Mutating a minibinder against a DUF3828 domain-containing protein

The target is a DUF3828 domain-containing protein from Novosphingobium: MRRMLMAMALLATPAMARVPEDLPMATPAQTLNVLYLDLAGLLGPRDRAPLWTGYLSQRLTALYDRMTALEATDGRRSLSREWLCLCDDPHHLKVPPLLVVENAGTDSAEVRVRLIGAAGWSRRLRVYMVREDAGWRIDDIAGEEGQRFSEAMARAVDAHVRGRGALGL

The starting minibinder is: EDIEDLLLDYIEEIEEAISSDNPVVLVEVTKFDDNLKVRFYSIKDGKLVEIGEKDFDLNKLRR

Computed backbone of the complex, before any changes:
């Protein structure tokens, strides 16, 4: 008979196992898994920027870079939470997440993500993945209520542009 | 209906069965029509290695 406490302590938790820094990212699920391990604090210093924002598609990177450049000019943060988890504190996340790959093609896939955290916290996401020359990339993130990361960023850019216009910038 | 919730119970059971020498570091599910394939991966000699695989028929799970 196996003890539940021993199984939980042995499953790639932050305190019990080293995670190799060069885990493969050859599939959509492998890619997201590495990004979630990083987000949960398993791959590097706790206070550095999360890796996932460097694994956006060319399309999504263009929005992200424009949004962050506008934030730098007016000093206002446009988005208030980690979109890969839709949460404030990703260090409570249980890893590995449940990743369901759907509609997989040669160069695209959709991944349904189920996250579990402390105190019964859970989240469901859909992550749209595309394959680019450098590897698999996030092309969008969707929450359960239909909210999209790309749309949130586009709205944030529009708000910055309108605010600058109102100030005569 | 929440396919992820049905799978979580099975995945936790499998993770409890796995020894300390083979911790699961990635669970990958591929959905094809009403079939799911669940693959379990561990790290061996610094490499990601598939250590298990299980198929599910969603129609049987929904009953």
């Amino acid at each position: 008979m196996r003890r539940m406490l021993m199984a939980m302590a042995l499953l790639a938790t932050p305190a019990m196992a080293r995670v190799p820094e060069d885990l493969p990212m050859a599939t959509p699920a492998q890619t997201l898994n590495v990004l979630y391990l990083d987000l949960a604090g398993l791959l590097g210093p706790r206070d550095r920027a999360p890796l996932w924002t460097g694994y956006l598609s060319q399309r999504l990177t263009a929005l992200y870079d424009r949004m962050t450049a506008l934030e730098a000019t007016d000093g206002r943060r446009s988005l208030s939470r980690e979109w890969l988890c839709l949460c404030d504190d990703p260090h409570h996340l249980k890893v590995p997440p449940l990743l369901v790959v759907e509609n997989a093609g040669t160069d695209s896939a959709e991944v349904r993500v189920r996250l579990i955290g402390a105190a019964g916290w859970s989240r469901r996401l859909r992550v749209y993945m595309v394959r680019e020359d450098a590897g698999w990339r996030i092309d969008d993130i969707a929450g359960e209520e239909g909210q999209r990361f790309s749309e949130a960023m586009a709205r944030a850019v529009d708000a910055h542009v309108r605010g600058r216009g109102a100030l005569g910038l | 209906e929440d396919i992820e919730d049905l799978l979580l119970d099975y995945i936790e059971e499998i993770e409890e069965a796995i020894s300390s020498d083979n911790p699961v570091v990635l669970v990958e599910v591929t959905k094809f029509d009403d079939n799911l394939k669940v693959r379990f991966y561990s790290i061996k000699d610094g490499k990601l290695v598939e250590i298990g695989e299980k198929d599910f028929d969603l129609n049987k799970l929904r009953r």

All structures and outcomes here are computed, not measured by experiment.

Does a mutant with D2Y and P23N retain, exceed or fall short of the starting design's predicted binding? It roughly retains it. The binder's Tyr2 still rests against the target's Arg124 but gives up the salt bridge that Asp2 makes there. Binder position 23, in a loop, has no lasting contact either way. The starting design remains the running best.

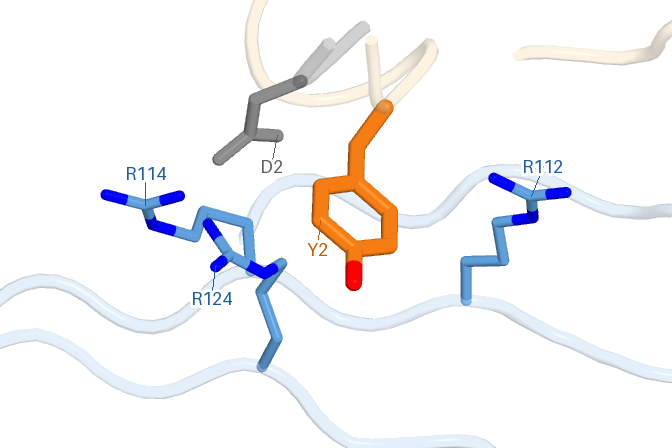
D2Y beside target Arg112, Arg114 and Arg124, with the old side chain gray, the new one orange and the target's residues blue. These views use one predicted model apiece and draw its polar contacts as dashes; the description keeps to bonds found in a majority of the models.

Is predicted binding lower or higher after L8A, E15R and E28F? Lower. Beforehand, the binder's Leu8 lies against target Arg114, its Glu28 meets target Ala29, and its Glu15 grazes target Pro96. The mutant cannot be placed reliably on the target, so there are no new contacts to show which mutation is responsible.

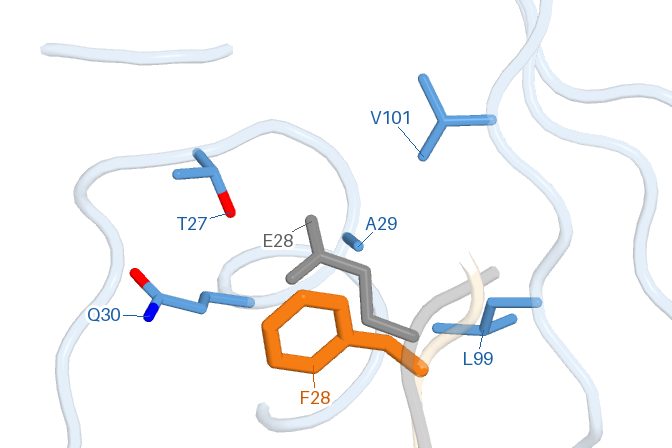
E28F near target Thr27, Ala29 and Gln30.

Which way does predicted affinity move with D9N, E12H and V27F? Upward, and this mutant becomes the running best. On the binder's first strand, Val27 only brushes the target, whereas Phe27 settles against target Pro96. Aromatic rings pair well with proline, which may explain the gain. The binder's Asn9 and His12 make no lasting contact, though their contribution cannot be ruled out.

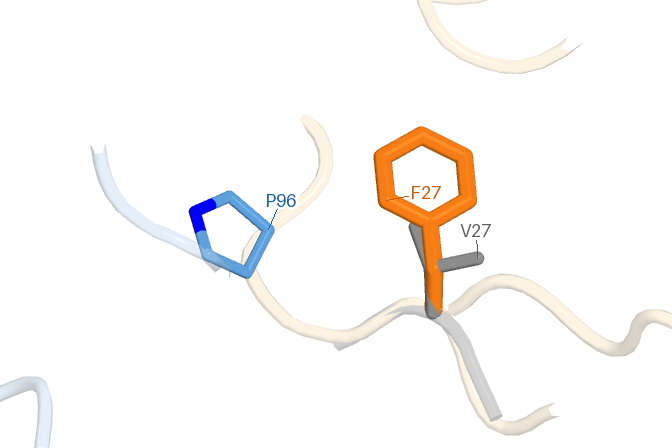
V27F beside target Pro96.

Is a mutant with E4F and V25I worth pursuing? Yes, it is predicted to bind better and is carried forward. In the binder's helix, Glu4 forms salt bridges with target Arg112, Arg114 and Arg124. Phe4 instead lies against those arginines and target Leu98, Val100 and Val113, suggesting that this patch welcomes a nonpolar group despite its charge. The binder's Ile25 keeps a backbone hydrogen bond to target Asn33 and also reaches target Leu37. Either mutation could be helping.

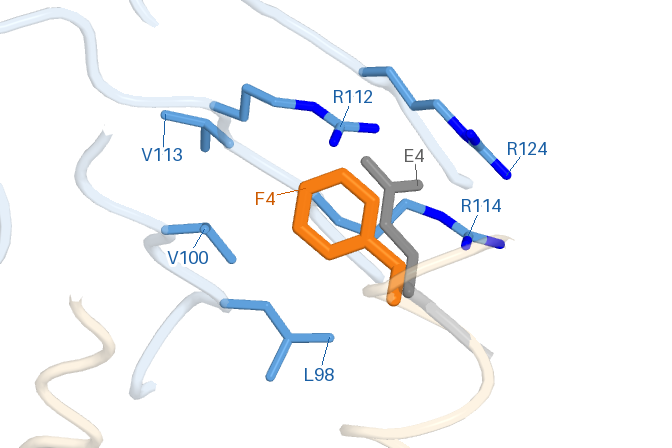
E4F among target Leu98, Val100, Arg112, Val113, Arg114 and Arg124.

Are D2S and I3Y tolerated without loss of affinity? Yes, and predicted affinity even improves, giving a new running best. The binder's Ile3 hardly reaches the target, but Tyr3 leans on target Val100 and hydrogen bonds to target Glu102 and Arg112. A ring tipped with a hydroxyl suits this mixed surface, and plausibly outweighs the salt bridge to target Arg124 that is lost with D2S.

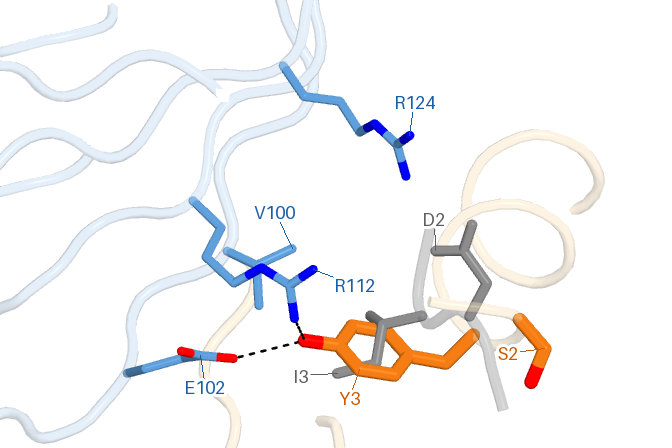
I3Y and D2S with target Val100, Glu102, Arg112 and Arg124.

How do K31F and I43V affect recognition of the target? Predicted recognition suffers badly. In the running best, the binder's Lys31 pairs its backbone with target Val101 and lies beside target Glu102, while its Ile43 touches target Pro20. No dependable arrangement emerges for the mutant. Removing a positive charge next to a glutamate could hurt, as could shortening the side chain at binder position 43.

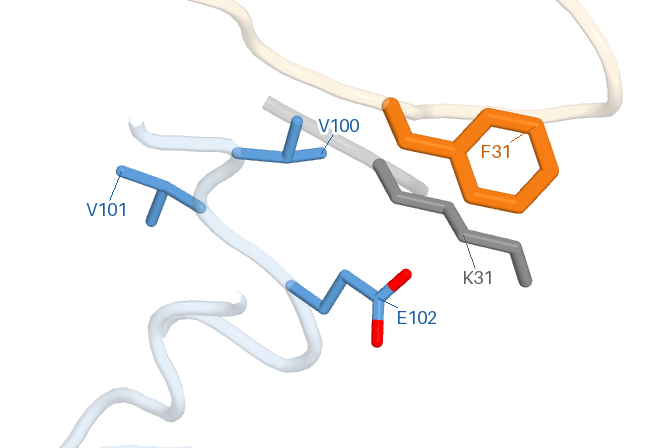
K31F near target Val100, Val101 and Glu102.

Does a mutant with L8F, E15R and N22Y match, exceed or fall short of the running best? It falls far short in predicted binding, and its position on the target is uncertain. The mutations replace the binder's Leu8, which now touches target Leu98, and its Glu15, now in a salt bridge with target Lys94. Arginine would be expected to repel that lysine. The binder's Asn22 has no stable contact to lose.

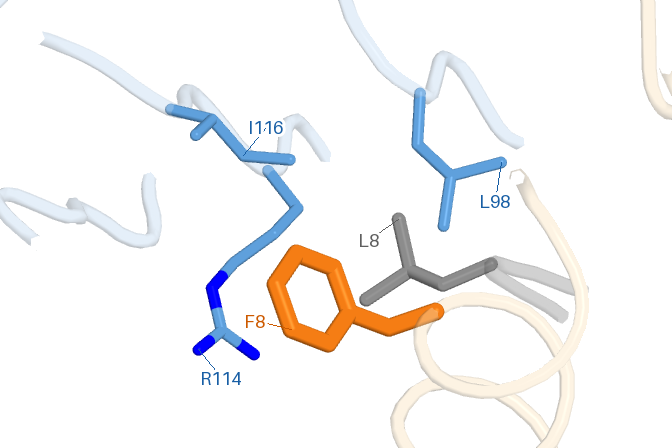
L8F near target Leu98, Arg114 and Ile116.

Is binding lower or higher after T30E and L48Y? Much lower, by prediction. The local contacts do not explain it: binder position 30 still skims target Val101, and Tyr48, on the binder's third strand, meets target Pro24 and Gln30 as leucine does. The visible losses are in the binder's helix, where Leu8 leaves target Leu98 and Glu15 loses its bridge to target Lys94.

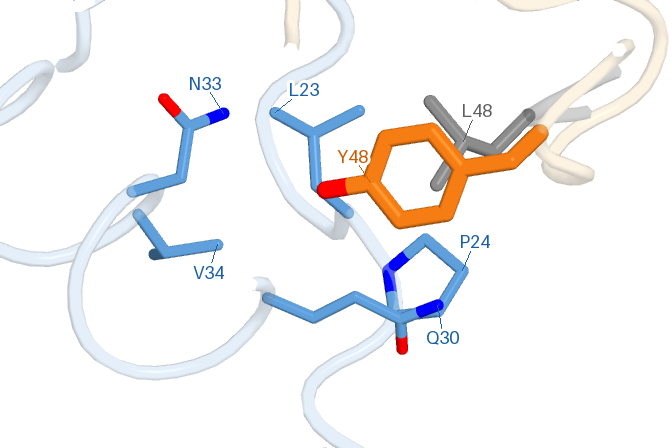
L48Y with target Leu23, Pro24 and Gln30.

In which direction do L8V and K31Q move predicted affinity? Sharply downward, with no trustworthy model of the complex. At binder position 8, valine is shorter than leucine and less suited to a helix, so it may not reach target Leu98. At position 31, glutamine removes the binder's positive charge beside target Glu102. Both explanations are inferences.

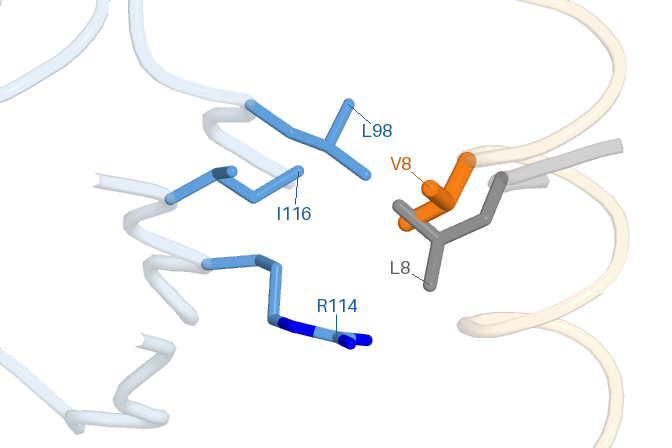
L8V near target Leu98, Arg114 and Ile116.

Is the combination of E28R and I43W worth pursuing? No, it is predicted to bind far worse. The binder's Glu28 hydrogen bonds to target Thr27 and sits against target Ala29, while its Ile43, on the second strand, meets target Pro20. Both replacements are bulkier and might crowd these sites, but the mutant's placement is too uncertain to tell.

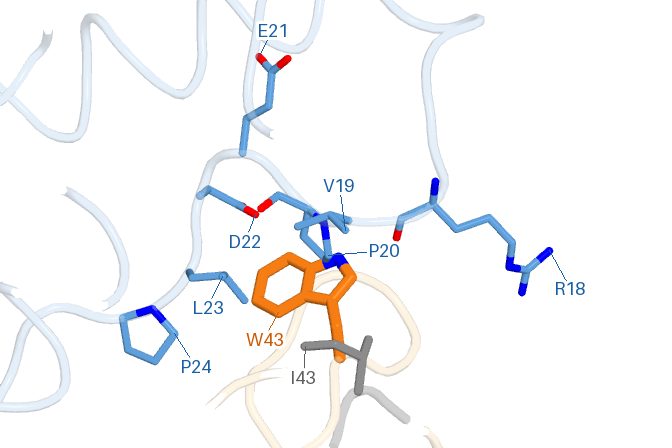
I43W, laid onto the earlier design's pose, near target Val19, Pro20 and Leu23.

Can the binder take F4L, L8F and V24I without losing affinity? No, much of the predicted affinity is lost. The binder's Leu4 keeps target Val100 and Arg112 but lets go of Leu98 and Arg114, and its Tyr3 slips off target Val100. Its Phe8 adds a contact with target Ile116, while loop position 24 still only grazes target Pro96. The helix may fit less well, though no mutation is isolated.

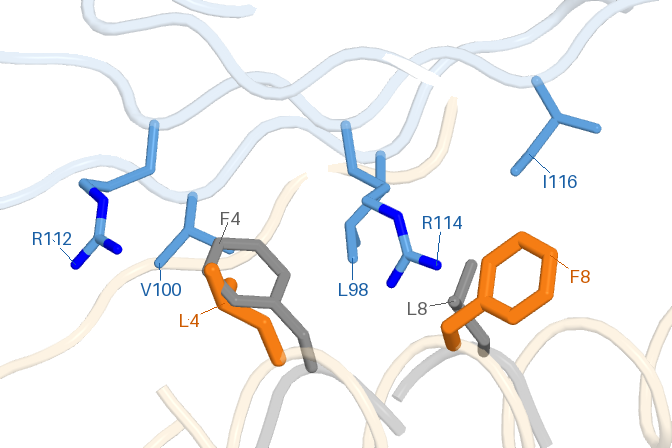
F4L and L8F with target Leu98, Val100, Arg112, Arg114 and Ile116.

What do K31N and G46L do to recognition? Modelled recognition suffers greatly, and no reliable complex is found. Asparagine lacks the reach and charge that the binder's Lys31 offers target Glu102. The binder's Gly46 sits in a loop just touching target Pro20, and leucine may not accept the backbone shape that glycine allows.

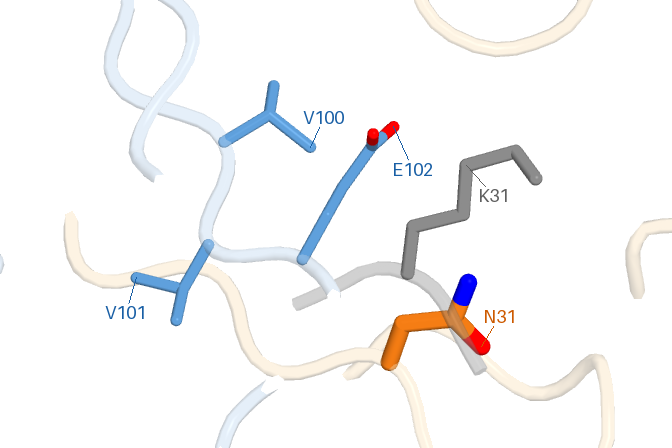
K31N near target Val100, Val101 and Glu102.

With I11F and V29I, does the binder retain, exceed or fall short of its predicted binding? It falls short. Its Phe11 makes firmer contact with target Leu98 than Ile11 does, but its Ile29 keeps the backbone hydrogen bonding to target Val101 while losing that to Leu99. The bridge from binder Glu15 to target Lys94 also goes. Added bulk may be disturbing the pairing between binder and target strands.

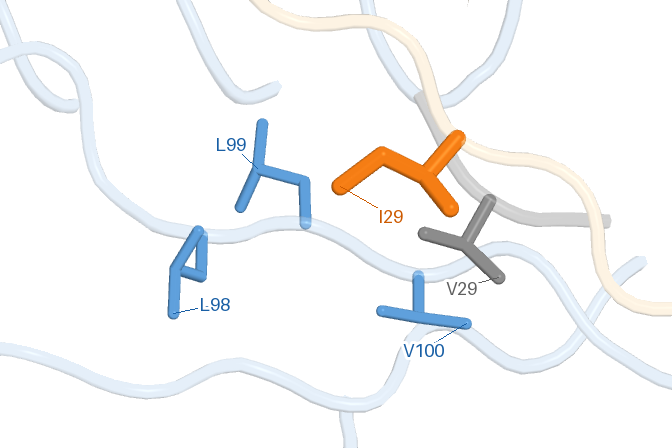
V29I against target Leu98, Leu99 and Val100.

Is predicted binding lower or higher after Y3T and F4L? Far lower, and the mutant has no well-defined position on the target. Threonine is probably too short for the hydrogen bonds that the binder's Tyr3 makes with target Glu102 and Arg112. Leucine at binder position 4 may also fit the patch around target Leu98 poorly.

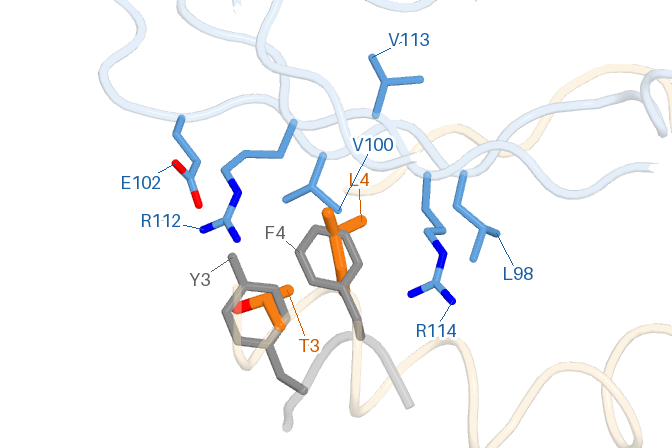
F4L and Y3T with target Leu98, Val100, Glu102 and Arg112.

Where does predicted affinity go with L7V and E15Q? Steeply downward. The binder's Leu7 rests on target Leu98, which the shorter Val7 scarcely reaches. Its neutral Gln15 cannot form the salt bridge to target Lys94 and only brushes target Val95 and Pro96. Binder Tyr3 also loses touch with target Val100, so the helix seems loosened at both ends.

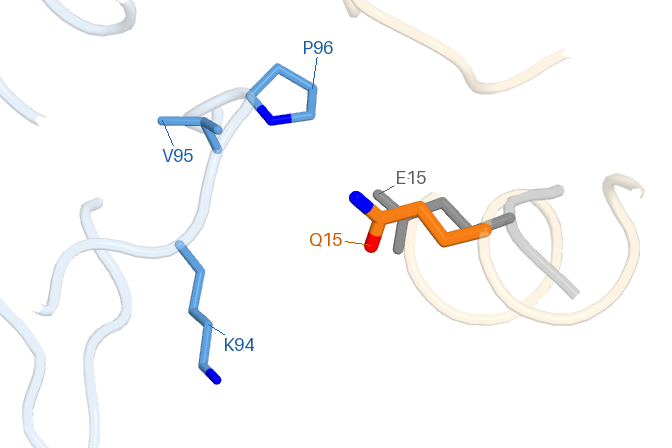
E15Q beside target Lys94, Val95 and Pro96.

Is a mutant with L7E and K31N worth taking further? No, its predicted binding is far worse. Without a dependable model of the complex, the old contacts are the only guide. L7E would put a charge against the target's nonpolar Leu98, and K31N again removes the binder's lysine beside target Glu102.

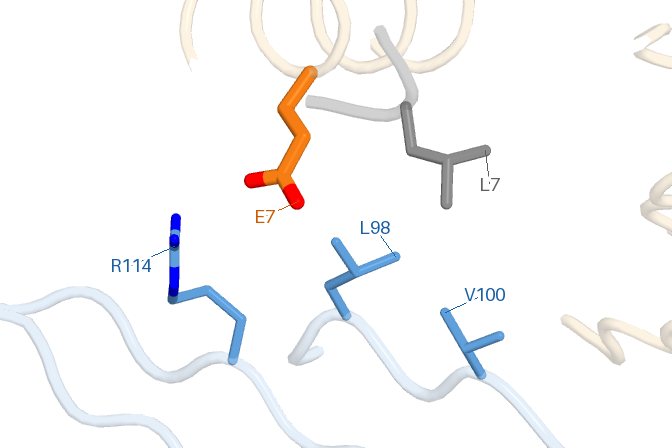
L7E, laid onto the earlier design's pose, near target Leu98, Val100 and Arg114.

Is F4M tolerated without loss of affinity? Yes, predicted affinity even rises, and this single mutation gives the new running best. The binder's Met4 keeps target Leu98, Val100 and Arg112 but no longer touches Arg114. Its Ile11 now closes onto target Leu98, while its Tyr3 eases off target Val100. Flexible methionine may cover the patch while letting the helix seat better.

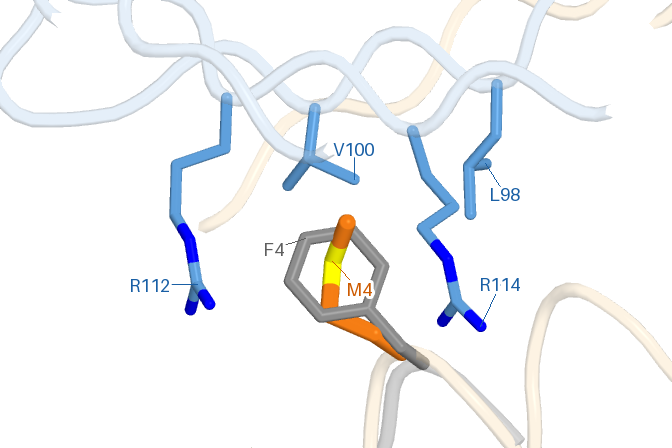
F4M among target Leu98, Val100, Arg112 and Arg114.

How well does the binder recognize the target after E15R and L48Y? Far less well, by prediction. Its Arg15 and Tyr48 gain hydrogen bonds to the target backbone at Pro96 and Pro24, respectively. However, the salt bridge to target Lys94 disappears, and binder Lys31 parts from target Glu102. The new bonds apparently do not repay those losses.

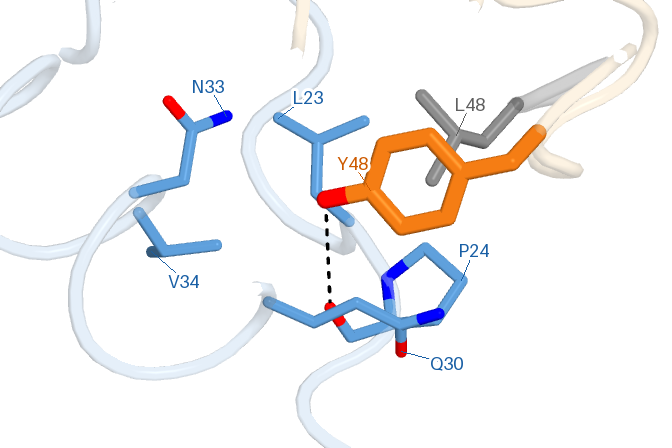
L48Y beside target Leu23, Pro24 and Gln30.

Does a mutant with L8F and R39M retain, exceed or fall short of the running best's predicted binding? It falls far short. The binder's Leu8 now nestles among target Leu98, Arg114 and Ile116, and Phe8 keeps only Ile116. A rigid ring probably fits this spot poorly. Binder position 39 has no lasting contact either way, although R39M could affect the binder's own fold.

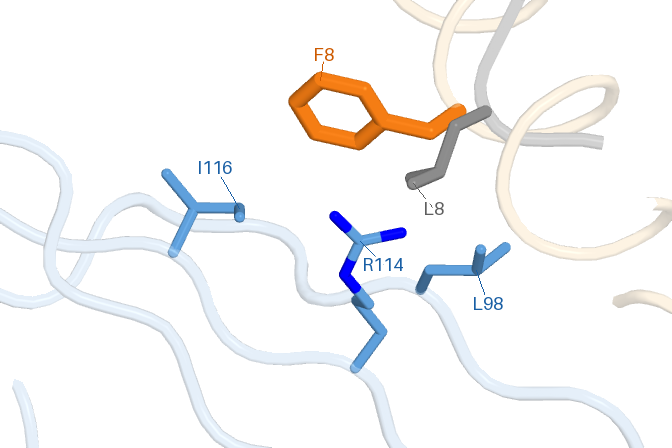
L8F with target Leu98, Arg114 and Ile116.

The best design overall is the one produced by F4M, and it is predicted to bind far better than the start. Relative to the starting sequence, it carries D2S, I3Y, E4M, D9N, E12H, V25I and V27F.

Its sequence is: ESYMDLLLNYIHEIEEAISSDNPVILFEVTKFDDNLKVRFYSIKDGKLVEIGEKDFDLNKLRR

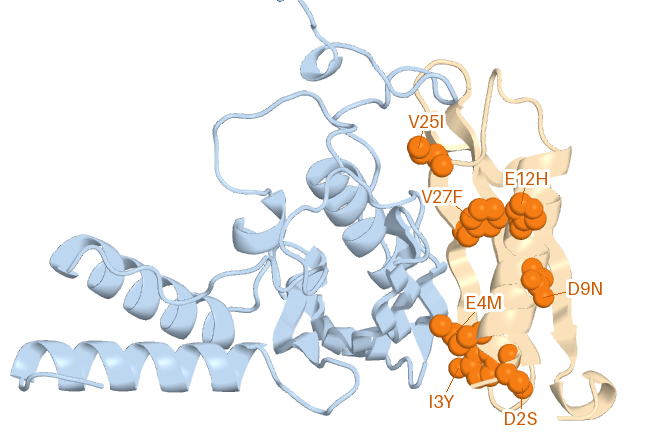
The final complex, with the target pale blue, the binder pale orange and the side chains that differ from the start as orange spheres.

The predictions favor a binder that holds this target with a helix and a strand. The helix wants a nonpolar face over target Leu98 and Val100, built from binder Met4, Leu7, Leu8 and Ile11. Methionine beats phenylalanine at position 4, the only preference tested on its own. Polar contacts flank that face, with binder Tyr3 hydrogen bonding to target Glu102 and Arg112, and binder Glu15 pairing with target Lys94.

Along the binder's first strand, the predictions favor Val29 and Lys31, whose backbones pair with the target strand holding Leu99 and Val101, with the lysine beside target Glu102. They also favor a nonpolar Ile25 near target Leu37, an aromatic Phe27 on target Pro96, and Glu28 hydrogen bonding to target Thr27. The binder's Ile43 and Leu48 supply medium-sized nonpolar side chains for target Pro20 and Pro24.

The binder changes to avoid come from combined mutations, so each is a caution and not a rule. The predictions disfavor shrinking Tyr3, using leucine at position 4, shortening or charging Leu7, making Leu8 smaller or aromatic, and removing the negative charge of Glu15 or Glu28 or the positive charge of Lys31. Extra bulk at positions 11, 29, 43 and 48 also accompanies weaker predicted binding, and a new contact seems a poor trade when it comes with the loss of strand pairing or of the salt bridge to target Lys94.